# Side-chain changes in a minibinder against a head-tail adaptor protein

The target is a head-tail adaptor protein from Hyphomicrobiales, or possibly one domain of it. Its binding site is a set of strands with adjoining loops, where nonpolar residues lie between charged ones.

Target sequence: MTHRPLGARRRRLVLELPVDEPDGFGGRLRRYVAGPMLWGSLESLGSAAAPRGGRTDRPGLYRVGLRYRSGVTPAMRLADGPRRFAIRAADDPDGRRRDLVCEVEEVIEEASP

Starting binder, 84 residues: PPPLTAAELVEAGMRAQEAKMAAEGNSTDPEELRRTGERNARETIREMRREAAGRMSEADFEQAVRLFKMIVAIHMDDALDALQ

Computed backbone of the complex, before any changes:
């Protein structure tokens, strides 16, 4: 067995890139700029094995399957509509330059802290 | 002139790049497509520099150019893959 099959790439995911901008008070804040749309798959990984005895449940963990490409880094995010996913890692799972598999963590982006 | 954010400059640059690529047509030769994209990106960066003059710090401008280049590279990879 080579690796776990990836699902069909039916989701429109937007790659978001970080930009740090002045906040008006001498500090900086991070915003994200919408970049290219990428077709991808999104598979849940974390809900079935959530740890017990820890703090609260962790944000959902997912695997995103994309067509192979360079330039996707852990500083970036993927957006699926209102949902945002922090990229933890991106790798070519079998070295064939066909797929890019991203390990991502869903983040809650609130209007206030 | 009013201040300009890095995000605004990147967005303007991406619109300009897209317009330039559209005006030149869609080559099916990967080397020609890459050369055209790179040439247009250099011109777009010059336009971004002129737009940013006096309206943002040099560090913020450099950040905007880095983001622009990253986005262009990803779009180019997608376009080249579509020629397969």
């Amino acid at each position: 067995m080579t690796h776990r099959p990836l699902g069909a790439r039916r989701r429109r995911l937007v790659l978001e890139l970080p930009v740090d901008e002045p906040d008006g008070f001498g500090g900086r804040l991070r915003r994200y700029v919408a970049g290219p749309m990428l077709w991808g798959s999104l598979e849940s990984l974390g809900s079935a094995a959530a740890p017990r005895g820890g703090r609260t449940d962790r944000p959902g963990l997912y695997r995103v399957g994309l067509r192979y490409r360079s330039g996707v880094t852990p500083a970036m995010r993927l957006a699926d509509g209102p949902r945002r996913f922090a990229i933890r890692a991106a790798d070519d799972p079998d070295g064939r330059r066909r797929d890019l598999v991203c390990e991502v963590e869903e983040v809650i982006e609130e209007a206030s802290p | 002139p009013p201040p300009l954010t890095a995000a605004e400059l990147v967005e303007a640059g991406m619109r300009a790049q897209e317009a330039k690529m559209a005006a030149e047509g869609n080559s099916t030769d990967p080397e020609e497509l890459r050369r055209t994209g790179e040439r247009n990106a250099r011109e777009t960066i010059r336009e971004m520099r002129r737009e940013a003059a006096g309206r943002m710090s040099e560090a913020d401008f450099e950040q905007a150019v880095r983001l622009f280049k990253m986005i262009v590279a990803i779009h180019m990879d997608d376009a080249l893959d579509a020629l397969q």

Binder helix 1 meets target E21 and V33. Helix 3 runs from target R28, across V19, L17 and P36, to R67 and R69. Each variant is made from the baseline, meaning the best design so far, which is initially the starting binder. All structures and effects come from comparing computed predictions, and none is measured.

1. With D77Y applied, predicted binding to the target is greatly reduced. Binder D77, on helix 3, only grazes target R69 and S70, yet the tyrosine variant cannot be placed reliably on the target. Such light contact does not explain so large an effect, though a small acid may suit the nearby arginine better than a bulky ring does.

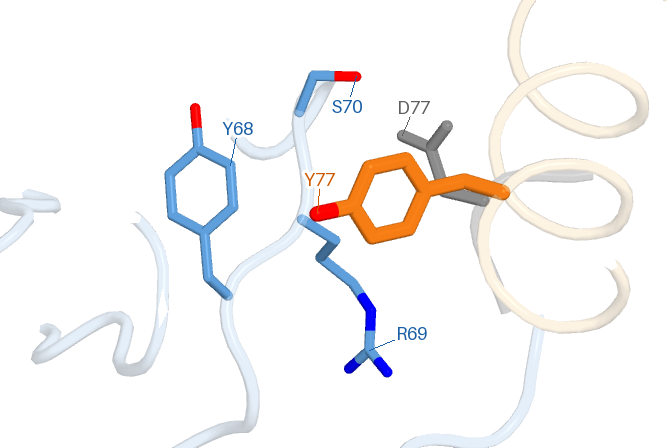
D77Y is shown with the old side chain in gray, the new one in orange, and target Y68, R69 and S70 in blue. Each close-up shows one of several predicted models, with close polar atoms joined by dashes; a bond that most other predictions lack is treated as absent in the text.

2. Modelled binding after Q63H is far worse than that of the baseline. On helix 3, Q63 rests against target V19 and hydrogen bonds to the backbone of target D20. Histidine yields no dependable bound arrangement, possibly because its shorter, stiffer side chain cannot put a polar group where the glutamine amide sits.

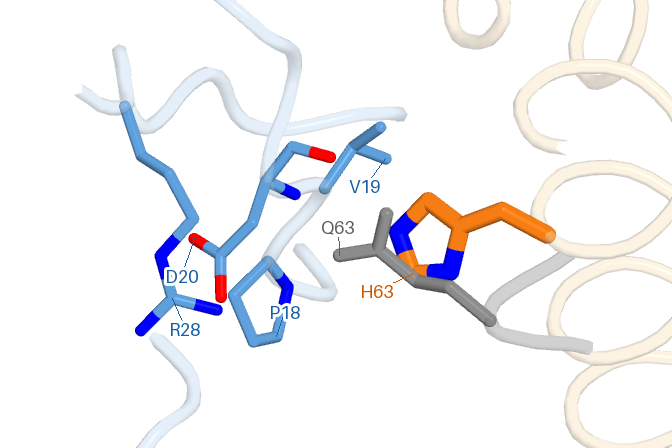
Q63H is shown beside target P18, V19, D20 and R28.

3. I71W is predicted to leave complex formation essentially unaffected. Binder I71, midway along helix 3, lies against target L17 and G35. Tryptophan keeps both contacts and adds target P36, while binder E11 gains contact with target V33. However, binder M70 loses target L17 and binder H75 loses P36. The gains and losses appear to cancel, and isoleucine stays.

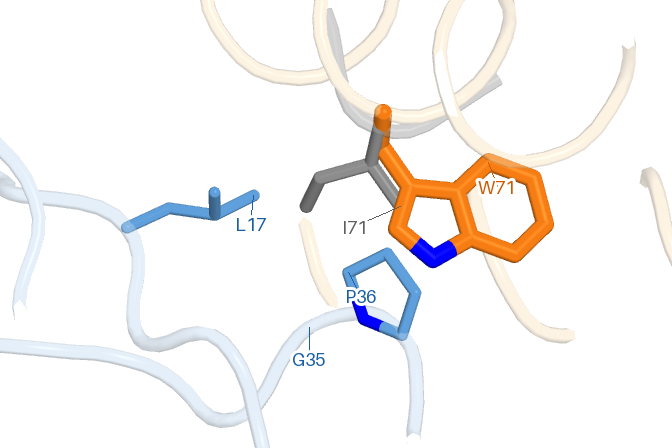
I71W is shown with target L17, G35 and P36.

4. With Q63K applied, computed binding drops sharply. Glutamine's contacts with target V19 and the D20 backbone give way to a complex too uncertain to interpret. Lysine can also donate hydrogen bonds, but its different reach and its charge may be poorly suited to a close approach to this strand.

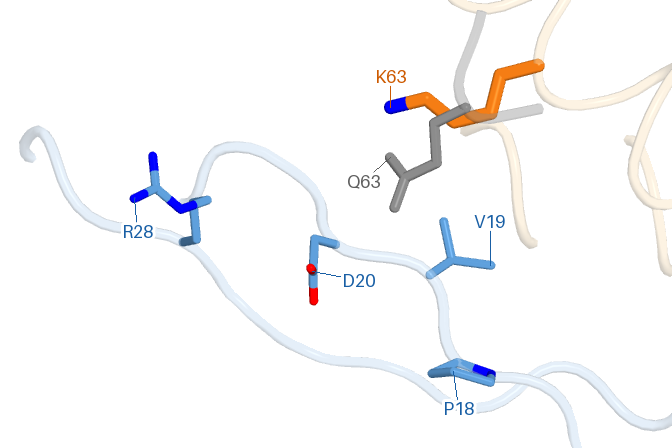
Q63K appears alongside target P18, V19, D20 and R28.

5. Binding after D60N is expected to be much weaker than the baseline's. Binder D60, on helix 3, forms a salt bridge with target R28, and the asparagine variant has no well-defined position on the target. Since asparagine keeps nearly the same shape, the negative charge is probably what matters.

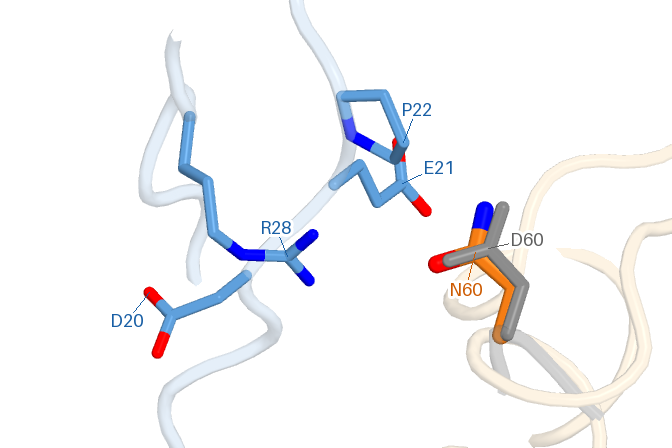
D60N is shown near target D20, E21, P22 and R28.

6. D81K is predicted to disfavor complex formation. Near the end of helix 3, D81 lies against target R67 and forms a salt bridge with it. The lysine variant gives no trustworthy structure from which to read contacts. A plausible cause is repulsion between the new positive charge and the target's arginines.

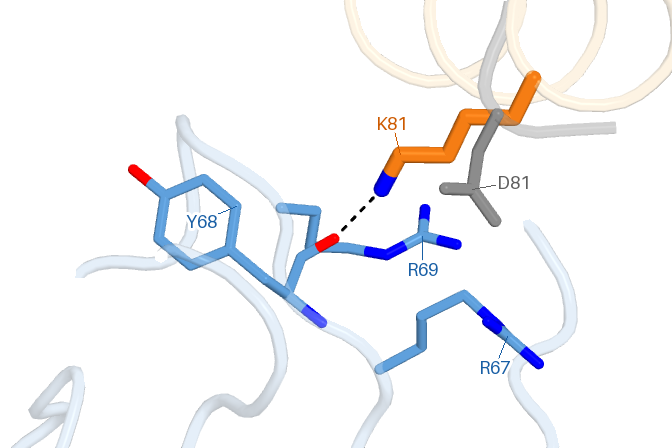
D81K is shown with target R67, Y68 and R69.

7. With A7K applied, predicted binding is enhanced, and this variant becomes the baseline. On helix 1, A7 hydrogen bonds to target E21 through its backbone. Lysine keeps that bond, adds one to the backbone of target Y32 and lies along target V33. Elsewhere, binder L67 gains V33 and binder I71 loses target G35. Lysine seems to suit an exposed strand, offering a nonpolar stem for packing and a polar tip for the backbone.

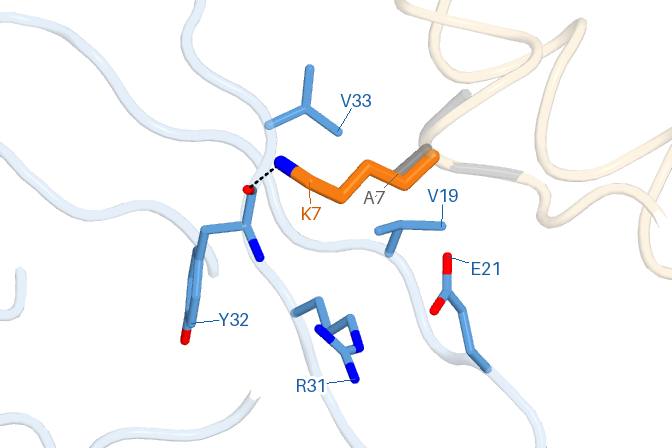
A7K is shown among target V19, E21, R31, Y32 and V33.

8. Computed binding after K7V is far poorer than that of the new baseline. The lysine that reaches target Y32 and V33 is gone, and the binder's placement becomes uncertain. Valine has no polar tip, but neither does the original alanine, so its branching close to the backbone may add a penalty by crowding the interface or straining the helix.

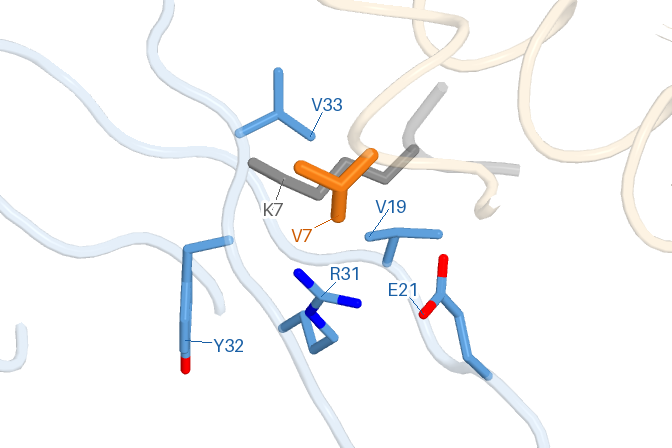
K7V appears with target V19, E21, R31, Y32 and V33.

9. K7M is expected to disfavor complex formation, so lysine is kept. Methionine retains the backbone bond to target E21 and touches target V19, R31, Y32 and V33. Binder T5 also gains a hydrogen bond to E21, while binder L67 loses V33. The bond to the Y32 backbone is absent, which suggests that broader nonpolar contact cannot replace it.

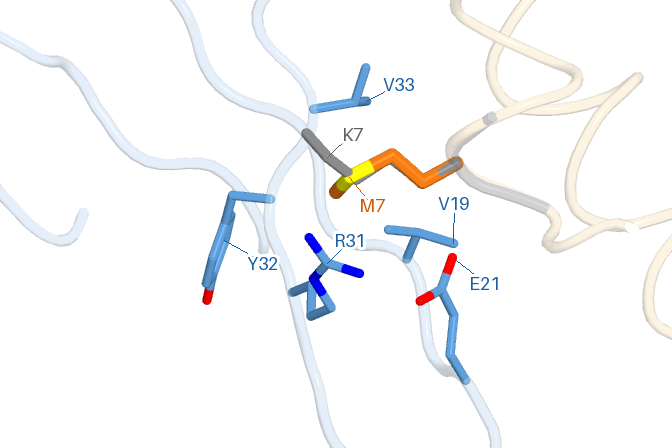
K7M is shown beside target V19, E21, R31, Y32 and V33.

10. With T5P applied, modelled binding improves, and the mutation joins A7K in the baseline. Binder position 5 lies in the loop before helix 1, where both threonine and proline only brush target E21. The contacts therefore do not explain the gain. Proline restricts backbone motion and might steady the start of the helix.

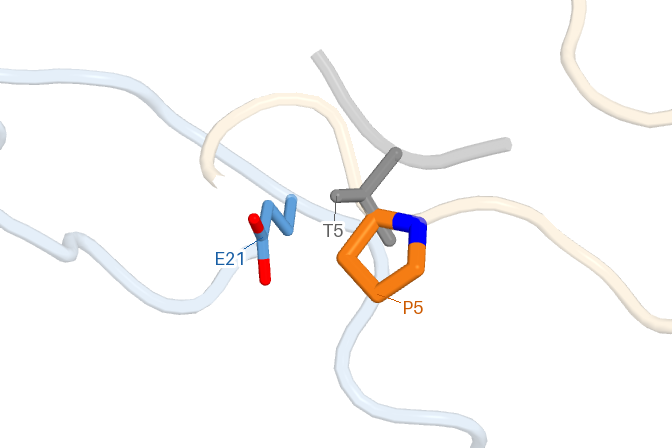
T5P is shown next to target E21.

11. Predicted binding after L67V is better than the baseline's, and valine is carried forward. In the baseline, L67 on helix 3 touches target L17, V19 and V33, whereas valine touches only L17 and V19. The smaller side chain may let the helix settle more comfortably against this nonpolar patch, even though a contact is given up.

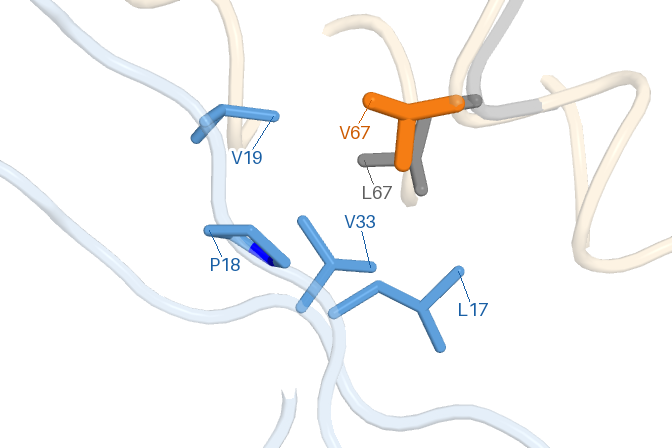
L67V is shown with target L17, P18, V19 and V33.

12. H75I is predicted to favor complex formation and enters the baseline. At this helix 3 position, both histidine and isoleucine rest on target P36, and with the mutation, neighboring binder I74 also reaches target G71. An aliphatic side chain probably matches the nonpolar proline ring better than a polar imidazole does.

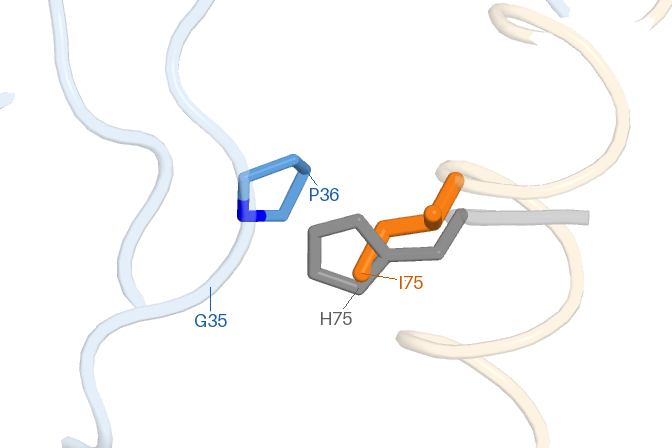
H75I appears beside target G35 and P36.

13. With D78L applied, computed binding is roughly maintained, and the baseline keeps aspartate. On helix 3, D78 forms a salt bridge with target R69, while leucine instead packs against target P36, L38 and R69. Binder D77 and D81 then pair with R69, and binder I74 loses target G71. The new packing and the neighboring acids seem to compensate for what is lost.

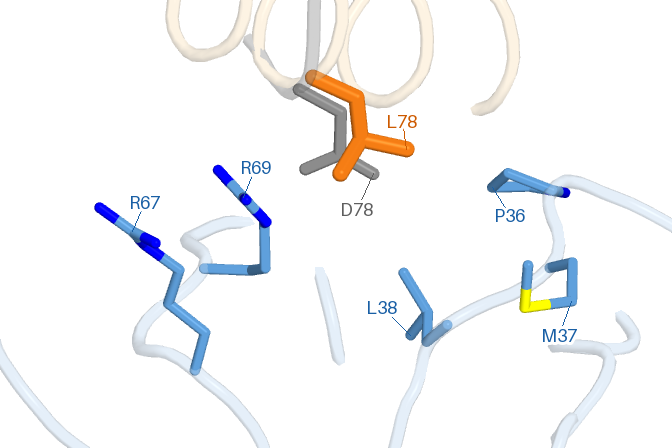
D78L is shown among target P36, M37, L38, R67 and R69.

14. Modelled binding after D81A is on par with the baseline's, and the mutation is not adopted. The salt bridge to target R67 disappears, and alanine hardly reaches that residue. The bridge thus looks dispensable in this baseline, which supports the idea that D81K suffers mainly from its added positive charge.

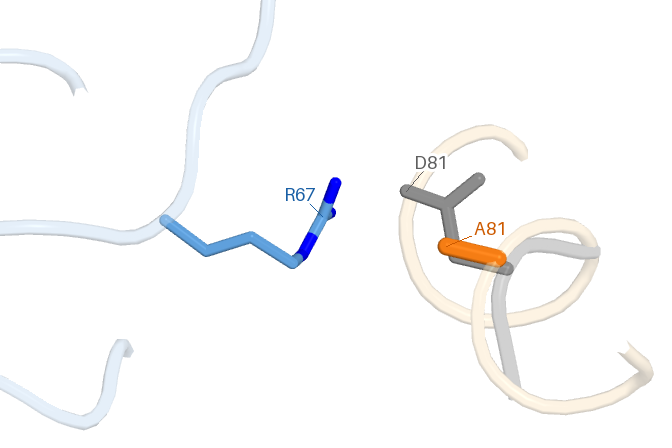
D81A is shown next to target R67.

15. I74L is expected to leave complex formation about the same, so isoleucine remains. Both isomers reach from helix 3 to target P36 and G71, although with leucine, binder I75 loses its contact with P36. This spot appears tolerant of how a nonpolar side chain branches.

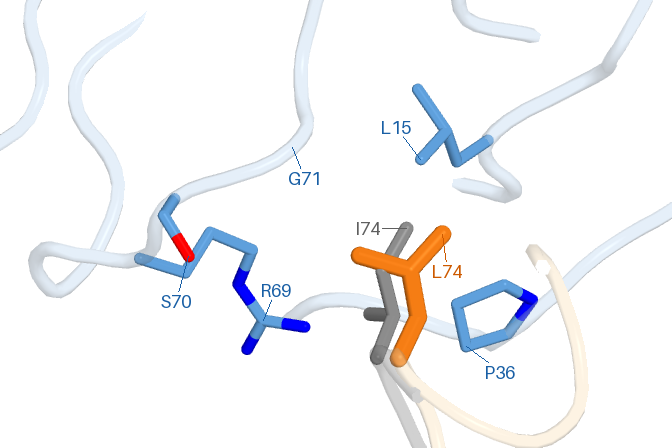
I74L is shown with target L15, P36, R69, S70 and G71.

16. With Q63I applied, predicted binding is reduced. Glutamine packs against target V19 and bonds to the D20 backbone, but isoleucine only skims both residues, and its side chain cannot hydrogen bond. Together with the histidine and lysine variants, this points to a need for glutamine's particular reach and neutral amide.

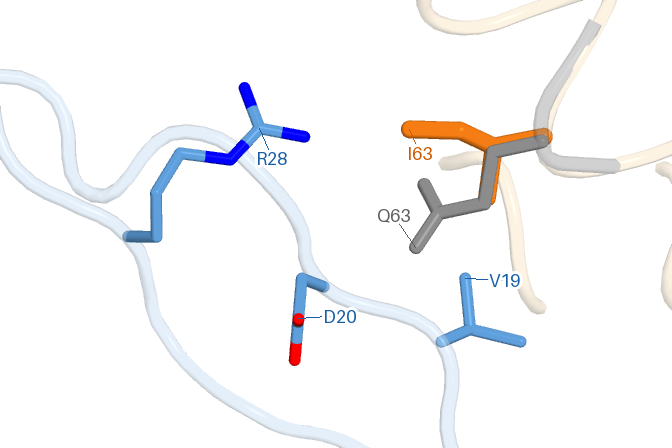
Q63I appears alongside target V19, D20 and R28.

17. Computed binding after I74F is comparable to that of the baseline, which stays unchanged. Phenylalanine keeps isoleucine's contacts with target P36 and G71 and extends to target L15, R69, V72 and M76. There appears to be room for a ring, but the contacts do not explain why the wider footprint brings no benefit.

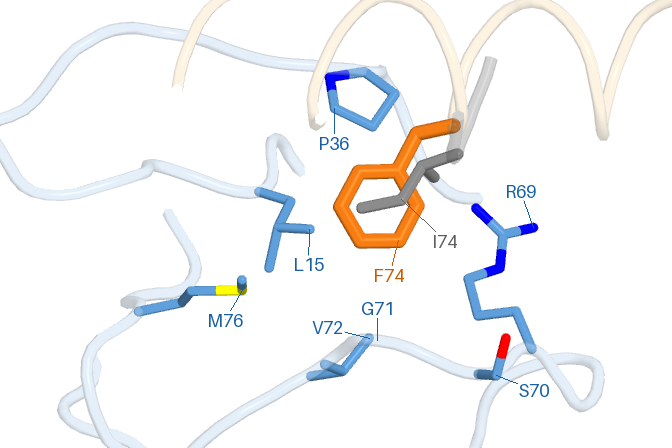
I74F is shown among target L15, P36, R69, S70, G71, V72 and M76.

18. P5A is predicted to have little effect on complex formation, and proline is retained. Alanine, like proline, makes only glancing contact with target E21. Since it does about as well without a ring, rigidity alone is unlikely to explain the T5P gain, and removing threonine may matter more.

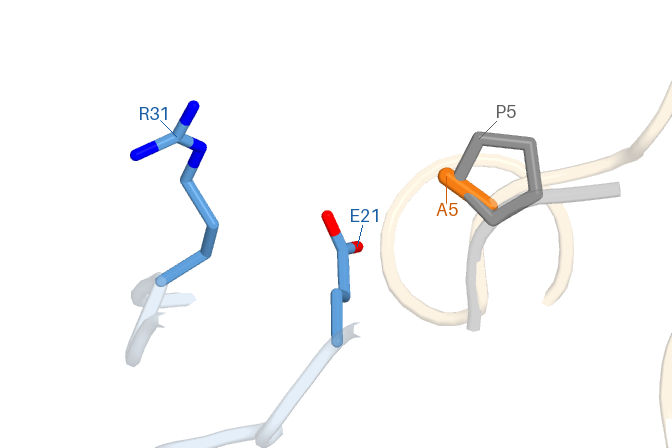
P5A is shown near target E21 and R31.

The best design overall carries T5P, A7K, L67V and H75I. Its predicted binding is far better than that of the starting binder, and its interface is modelled with confidence.

Final sequence: PPPLPAKELVEAGMRAQEAKMAAEGNSTDPEELRRTGERNARETIREMRREAAGRMSEADFEQAVRVFKMIVAIIMDDALDALQ

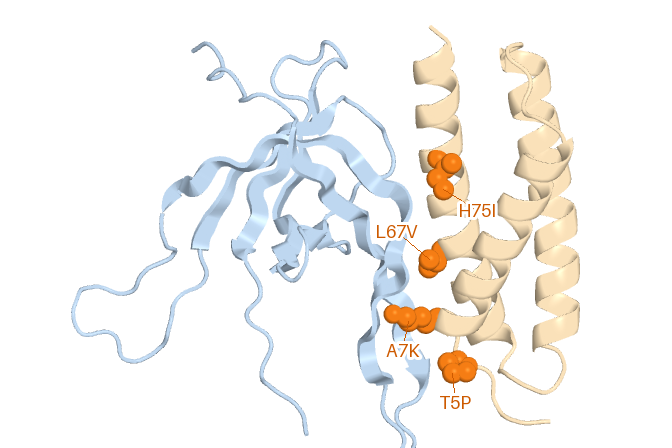
The whole final complex shows the target in pale blue and the binder in pale orange, with side chains that differ from the start as orange spheres.

Against this target, the predictions favor a few precise polar contacts beside a nonpolar center. Binder position 60 needs a negative charge facing target R28, position 63 a glutamine for the target D20 backbone, and position 7 a lysine for the target Y32 backbone and V33. The binder backbone at positions 6 and 7 bonds to target E21, preceded by proline or alanine at position 5.

In the center, the predictions favor modest aliphatic side chains: valine at binder position 67 against target L17 and V19, and isoleucine at 75 against target P36. Binder V10, M70, I71 and I74 complete the packing, and larger rings at 71 or 74 offer no predicted advantage. Near target R67 and R69, the binder can give up a single acid, taking leucine at 78 or alanine at 81.

The changes to avoid in the binder are neutralizing D60, replacing Q63, exchanging K7 for valine or methionine, and placing tyrosine at 77 or lysine at 81 beside the target's arginines.